Engineer: A phenylalanine sits on a strand of this site, with helices nearby. The target is a bacterial DUF302 domain-containing protein, with this sequence: MKCGLKKKVTLPFAQSIANIKKELSNEGFLVLTEFNMRAILKDALGVEFESYILLGVLNPAFTHRILISQKEAGIFLPIQIAIYEEFGEIWVCSELASDSMGGAENPQLADIAAEMDISIGRAMERV

The starting design is an 87-residue helical minibinder: SYEEELFRRLRRNPGRNAGFRRAFRRELRNAQRFLRRAERSIREKARSGRISEEEAAAYIAAVREASASTIERLARLFLNLLDLLNS

Co-folded model of the target and the binder:
């Protein structure tokens, strides 16, 4: 399983969600989606699951630059960040924009993706 | 679209699929709420002069496109869950 950036966090689950949202907001990222996988699995399949939130985030300025450089790259947005509980610990796991958009075919797009990864990395350092 | 396919599948057994339908509709409403919040945040930045009106229009278009892509991903997830349940 590939996860670009992964960090164990120490705050309670609800506080960790609020904290990552705050630090992402400080970097200019908006939360576009928030999927409560525990609730979805409970309602859809009737199964119990540990706490799991999947955030879709994007920074509008980065997104605009990406779409100007290569319009079809929009299919790789928003960036997915998972916050989940496993064996009593809480993890934050973010994909990297460069994994999808960092190819040599468009160096301008690859540079934008790298800048975005650095910005996400700063947010994750503070959670 | 995957959303159209999902609703077509759910109508085949509406009582049995009520939980699926309810869960998907909740997530769809949540996505719309987040989109409106994002649009308001962008417009406020334009009103305060932090970005231009041209930048705000471009940013709103970008978030709307990303929102539509996310809804399709969600519908595909639900279709996969439905296949697992029926296998």
């Amino acid at each position: 399983m590939k996860c670009g950036l992964k960090k164990k966090v120490t705050l309670p689950f609800a506080q960790s969600i609020a904290n990552i949202k705050k630090e992402l907001s400080n970097e200019g990222f908006l939360v576009l989606t928030e999927f409560n996988m525990r609730a979805i699995l409970k309602d859809a399949l009737g199964v119990e699951f540990e706490s799991y939130i999947l955030l879709g985030v994007l920074n509008p300025a980065f997104t605009h630059r990406i779409l100007i450089s290569q319009k079809e790259a929009g299919i790789f947005l928003p960036i997915q960040i998972a916050i989940y509980e496993e064996f009593g610990e809480i993890w934050v796991c973010s994909e990297l924009a460069s994994d999808s958009m960092g190819g040599a075919e468009n160096p301008q797009l690859a540079d934008i993706a790298a800048e975005m990864d650095i910005s996400i990395g700063r947010a994750m350092e503070r959670v | 679209s995957y959303e159209e396919e999902l609703f077509r599948r759910l109508r085949r057994n509406p009582g049995r699929n009520a939980g699926f339908r309810r869960a998907f509709r909740r997530e769809l409403r949540n996505a719309q709420r987040f989109l409106r919040r994002a649009e308001r945040s962008i417009r406020e930045k334009a009103r305060s002069g932090r970005i231009s009106e041209e930048e705000a229009a471009a940013y709103i278009a970008a978030v709307r496109e990303a929102s539509a892509s996310t809804i399709e991903r969600l519908a595909r997830l639900f279709l996969n869950l439905l296949d697992l349940l029926n296998s």

Analyst: That phenylalanine is the target's F35, and the binder faces the site with its second and third helices. Every structure and effect on binding here is computed, not measured. Each step makes replacements in the reference, the best design so far.

Engineer: Take E27D+Y59F. Binder E27, in helix 2, touches target I40; Y59, in helix 3, lies against target P60, A61 and H64. Would the binder hold more firmly?

Analyst: No, less firmly, the prediction says. F59 keeps all three partners, while the shorter D27 hardly reaches I40. Lost reach may be the cost, though the missing tyrosine hydroxyl could also matter.

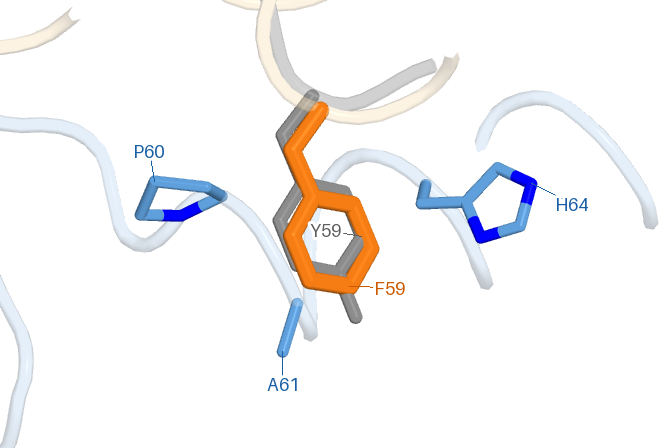
Y59F beside target P60, A61 and H64, with the old side chain gray, the new one orange and target residues blue. In every panel, a dashed line is a polar contact in that particular model; the text goes by what most predictions agree on, which may be fewer bonds.

Engineer: Binder F34 rests on target V31, L32 and E34. Binder L35 grazes target L32, and L81 grazes target I40, L41 and L45. Where does F34W+L35I+L81E stand?

Analyst: Far behind the reference in predicted binding, with no reliable placement on the target. A charge at 81, facing greasy residues, is one suspect, but the three replacements arrive together.

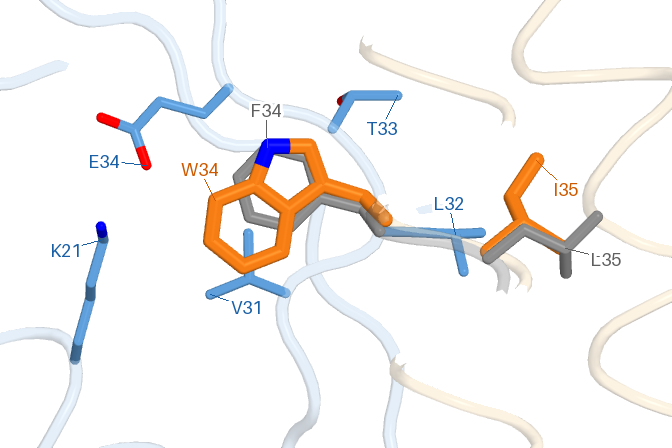
F34W and L35I with target K21 and V31 through E34.

Engineer: Should F34W alone, against that same strand, be avoided?

Analyst: Not necessarily; it is predicted to be neutral. The larger ring keeps its partners and adds target T33. That suggests the previous failure involves L35I or L81E. The reference keeps F34.

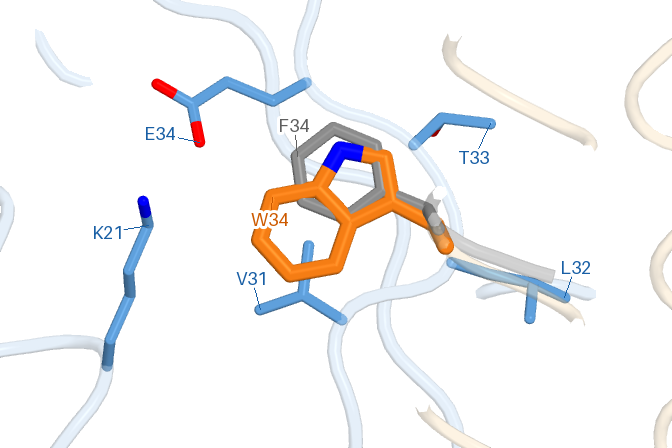
F34W with target K21 and V31 through E34.

Engineer: Binder T70, in helix 3, touches target T33. Would T70A tighten the hold?

Analyst: Yes, in the model, and it becomes the reference. A70 meets target P78, binder A66 and S69 reach target L77, and binder E27 gains target F35. A smaller side chain may let the helix settle against the target's loop.

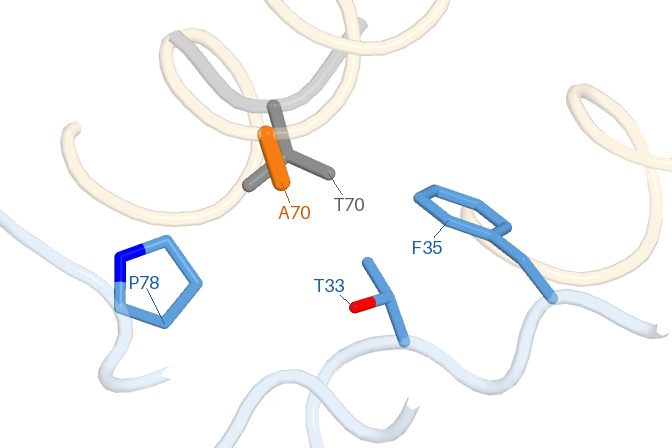
T70A with target T33, F35 and P78.

Engineer: Binder E27 now touches target F35 and I40. Where does E27Q stand?

Analyst: Behind the reference, as computed. Q27 keeps I40 but loses F35. Since glutamine is about the same size, the cost may reflect a small shift in packing or the missing charge.

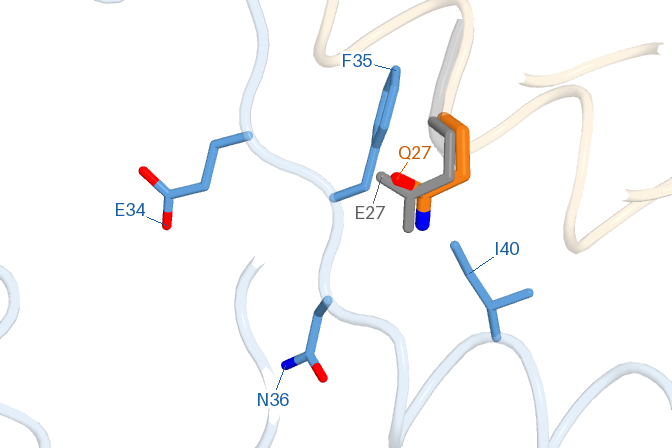
E27Q with target E34, F35, N36 and I40.

Engineer: Binder L74, in helix 3, sits against target F35. Should L74K be avoided?

Analyst: Yes, predicted binding drops sharply. K74 touches target T33 and F35 and hydrogen-bonds to the backbone of target E34, but contacts with target L30, L41 and L77 vanish elsewhere. Accommodating a positive charge here may unsettle the wider fit.

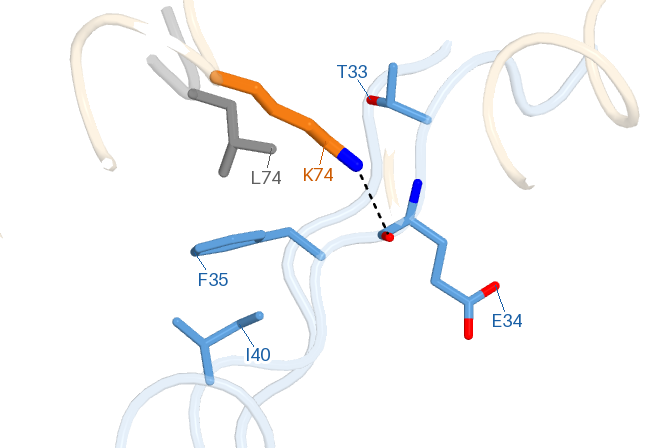
L74K with target T33, E34, F35 and I40.

Engineer: Binder S69 hydrogen-bonds to the backbone of target L77. Would S69N hold more firmly?

Analyst: Yes, more firmly by prediction, so it is carried forward. N69 bonds to the backbone at both target G74 and L77, while binder A66 gains target P78 and A70 gains target T33. The longer amide probably bridges backbone groups that serine cannot span.

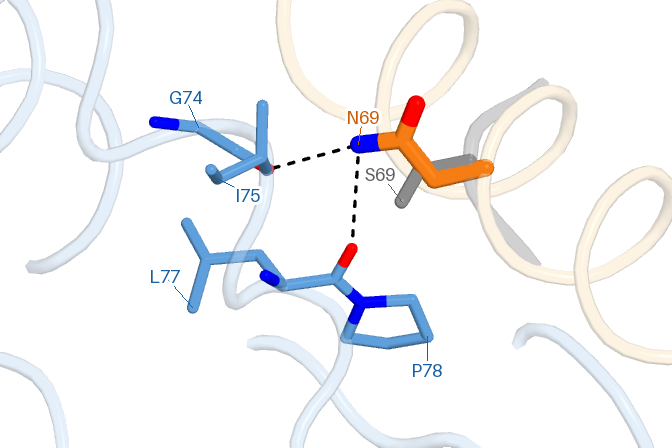
S69N with target G74, I75, L77 and P78.

Engineer: Binder F20 covers target A44 and L45, E27 touches target F35 and I40, and S67 skims target L32. Where does F20V+E27Q+S67H stand?

Analyst: Ahead in predicted binding, and all three enter the reference. V20 keeps only A44, Q27 retains both partners, and H67 settles onto L32. Histidine may fill space that serine leaves empty, but no replacement can claim the gain, and E27Q alone was unfavorable earlier.

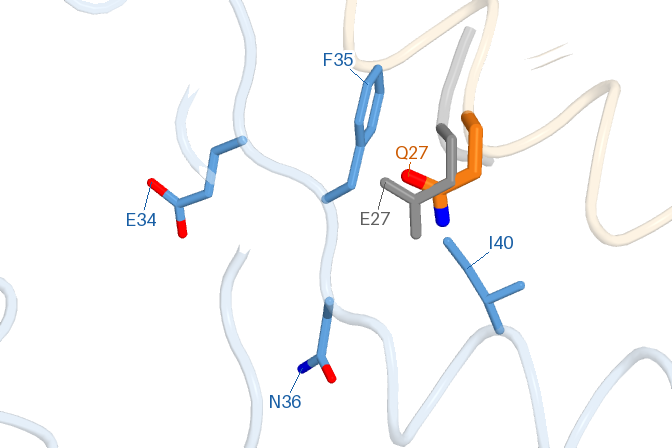
E27Q with target E34, F35, N36 and I40.

Engineer: Binder A58 touches target H64, and Y59 covers target P60, A61 and H64. Binder R73 bonds to the backbone of target I75, F76 and P78 and touches Q80. Should A58T+Y59H+R73W be avoided?

Analyst: Yes, modelled binding drops. T58 keeps H64, H59 loses it, and W73 turns to target F35 and L54. Giving up arginine's backbone hydrogen bonds is a plausible cost, though this step doesn't isolate it.

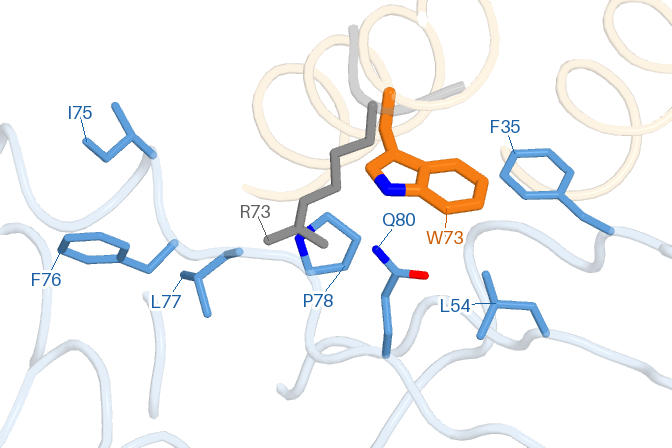
R73W with target F35, L54, I75 through P78, and Q80.

Engineer: Binder L84, near the end of helix 3, only brushes target L45. Would L84I grip better?

Analyst: No, the expected grip is about the same, so L84 stays. I84 makes fuller contact with L45, but exchanging similar greasy side chains at the edge apparently matters little.

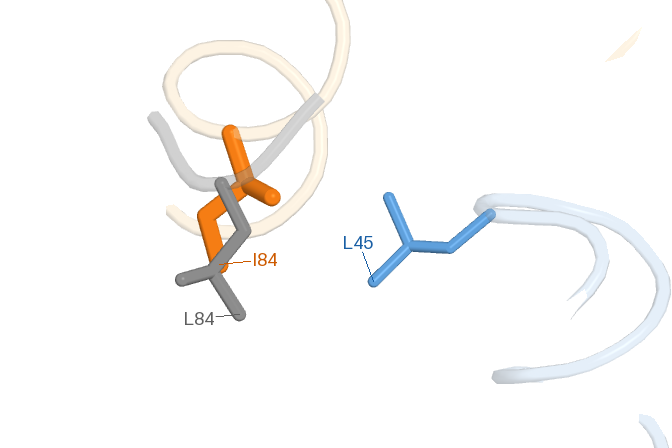
L84I with target L45.

Engineer: Binder Y59 still covers target P60, A61 and H64. Where does Y59G stand?

Analyst: Behind the reference, by prediction. G59 scarcely reaches P60. Losing the ring probably uncovers that patch, and glycine also tends to destabilize a helix.

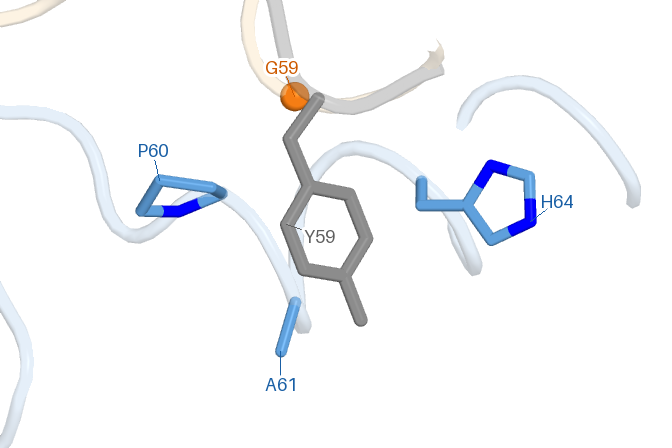
Y59G with target P60, A61 and H64.

Engineer: Binder L35 skims target L32, and L74 rests on target F35. Should L35M+L74E be avoided?

Analyst: Not necessarily; the pair is computed to be neutral and is not kept. M35 remains marginal, while E74 touches target T33 and F35. So the lysine result seems not to be a ban on all charge at 74, although the contacts don't explain why glutamate fares better.

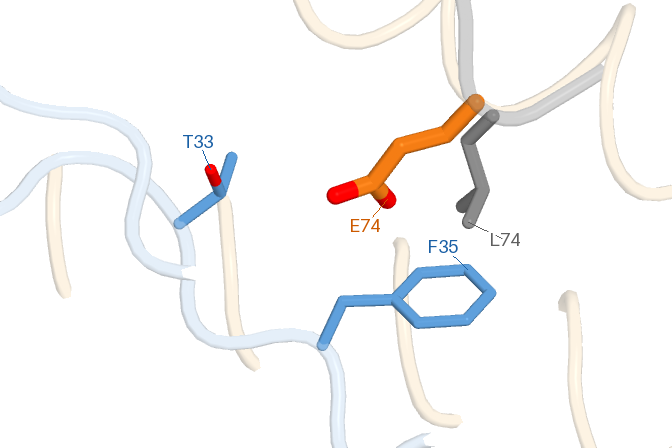
L74E with target T33 and F35.

Engineer: Would L35F, at that same glancing contact with target L32, hold more firmly?

Analyst: No, about as firmly as before in the model. The ring does reach L32, but an added contact need not bring a gain. The reference keeps L35.

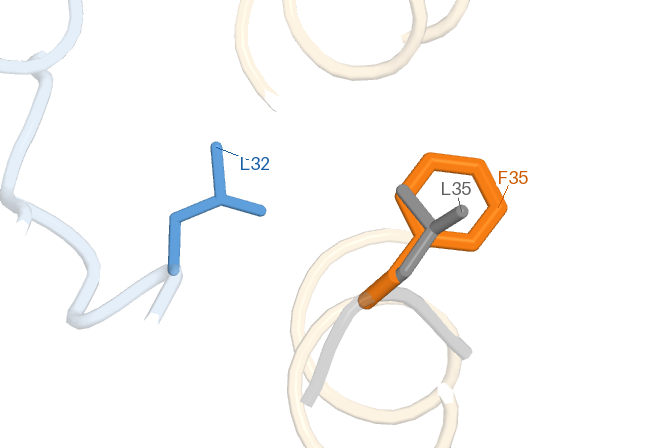
L35F with target L32.

Engineer: In helix 3, binder A58 touches target H64 and A62 touches target T63. Where does A58R+A62L stand?

Analyst: Ahead in predicted binding, and both are carried forward. R58 lies against H64, and L62 spans T63 and H64, while binder Y59 gives up H64. Contacts with target L30, L32 and L58 appear elsewhere. Longer side chains probably cover this target helix better than alanines, though their shares can't be separated.

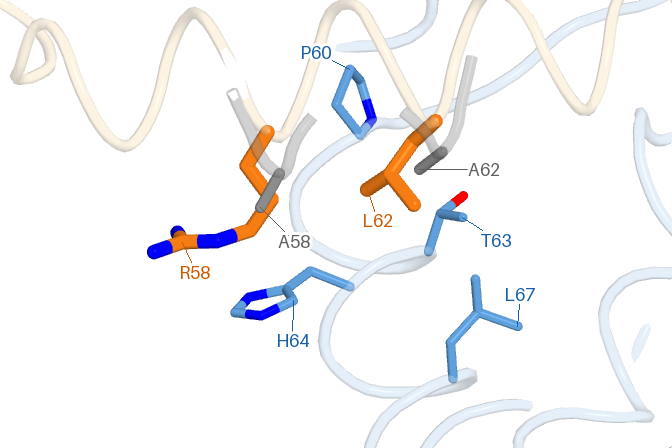
A58R and A62L with target P60, T63, H64 and L67.

Engineer: Binder N30 hydrogen-bonds to the backbone of target E34, R58 touches target H64, and V63 touches target L32. Should N30K+R58H+V63W be avoided?

Analyst: Yes, predicted binding falls steeply, and no trustworthy pose emerges. Tryptophan may be too bulky for valine's space, or the asparagine's bond may be missed; the cause remains open.

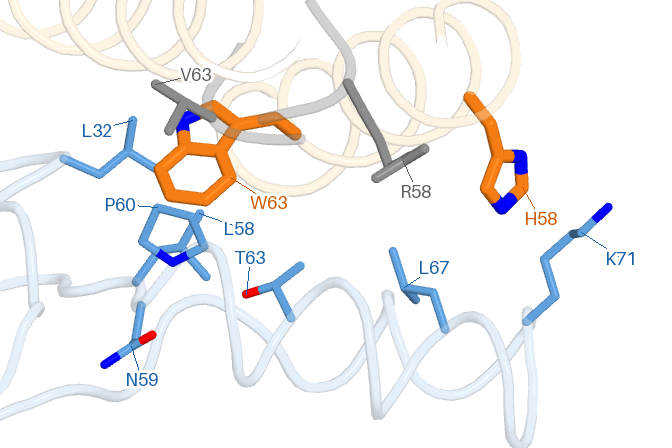
R58H and V63W with target L32, L58, N59, P60, T63, L67 and K71.

Engineer: Binder L74, F78 and L81 touch target F35, I40 and L45, respectively. Would L74M+F78I+L81I hold more firmly?

Analyst: No, less firmly, as modelled. All keep their partners, and M74 adds target M37 and I40, so the contacts don't explain the loss. Isoleucine's branching near the backbone might fit this helix less well.

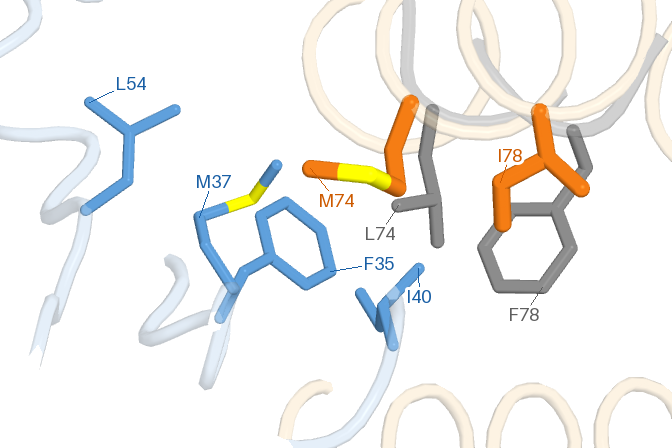
L74M and F78I with target F35, M37, I40 and L54.

Engineer: Which design comes out best overall?

Analyst: The one carrying F20V+E27Q+A58R+A62L+S67H+S69N+T70A, predicted to bind far better than the start, with a confidently modelled interface: SYEEELFRRLRRNPGRNAGVRRAFRRQLRNAQRFLRRAERSIREKARSGRISEEEAARYIALVREAHANAIERLARLFLNLLDLLNS

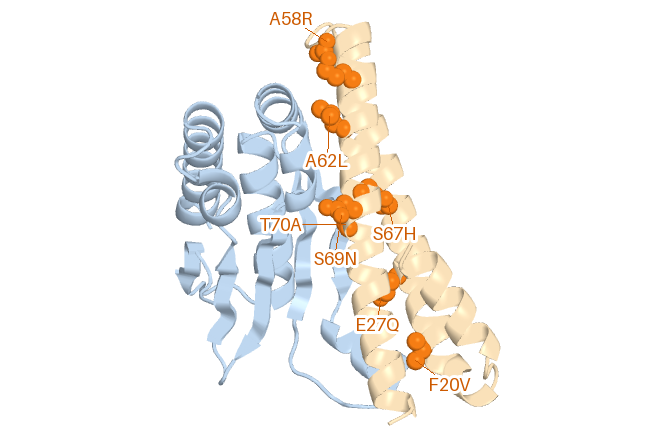
The final complex, with the target pale blue, the binder pale orange and side chains that differ from the start as orange spheres.

Engineer: What does this target want from a binder?

Analyst: The predictions favor nonpolar packing beside hydrogen bonds to exposed backbone. Binder F34, V63 and H67 cover the strand around target L32, while L74, F78 and L81 meet target F35, I40 and L45. Against target P60 through H64, they favor a ring at binder 59 and, as a pair, longer side chains at 58 and 62.

Near the target's L77 and P78 loop, they favor a small residue at binder 70 and an amide at 69, the two gains traced to single replacements. Binder R73 adds backbone bonds there, and R26 forms a salt bridge with target D43, though neither is tested alone.

The predictions argue against lysine at binder 74 and glycine at 59. Glutamate at 81 and tryptophan at 63 or 73 are suspect, but appear only in losing combinations. Extra contact at binder 34, 35 or 84 brings no predicted benefit.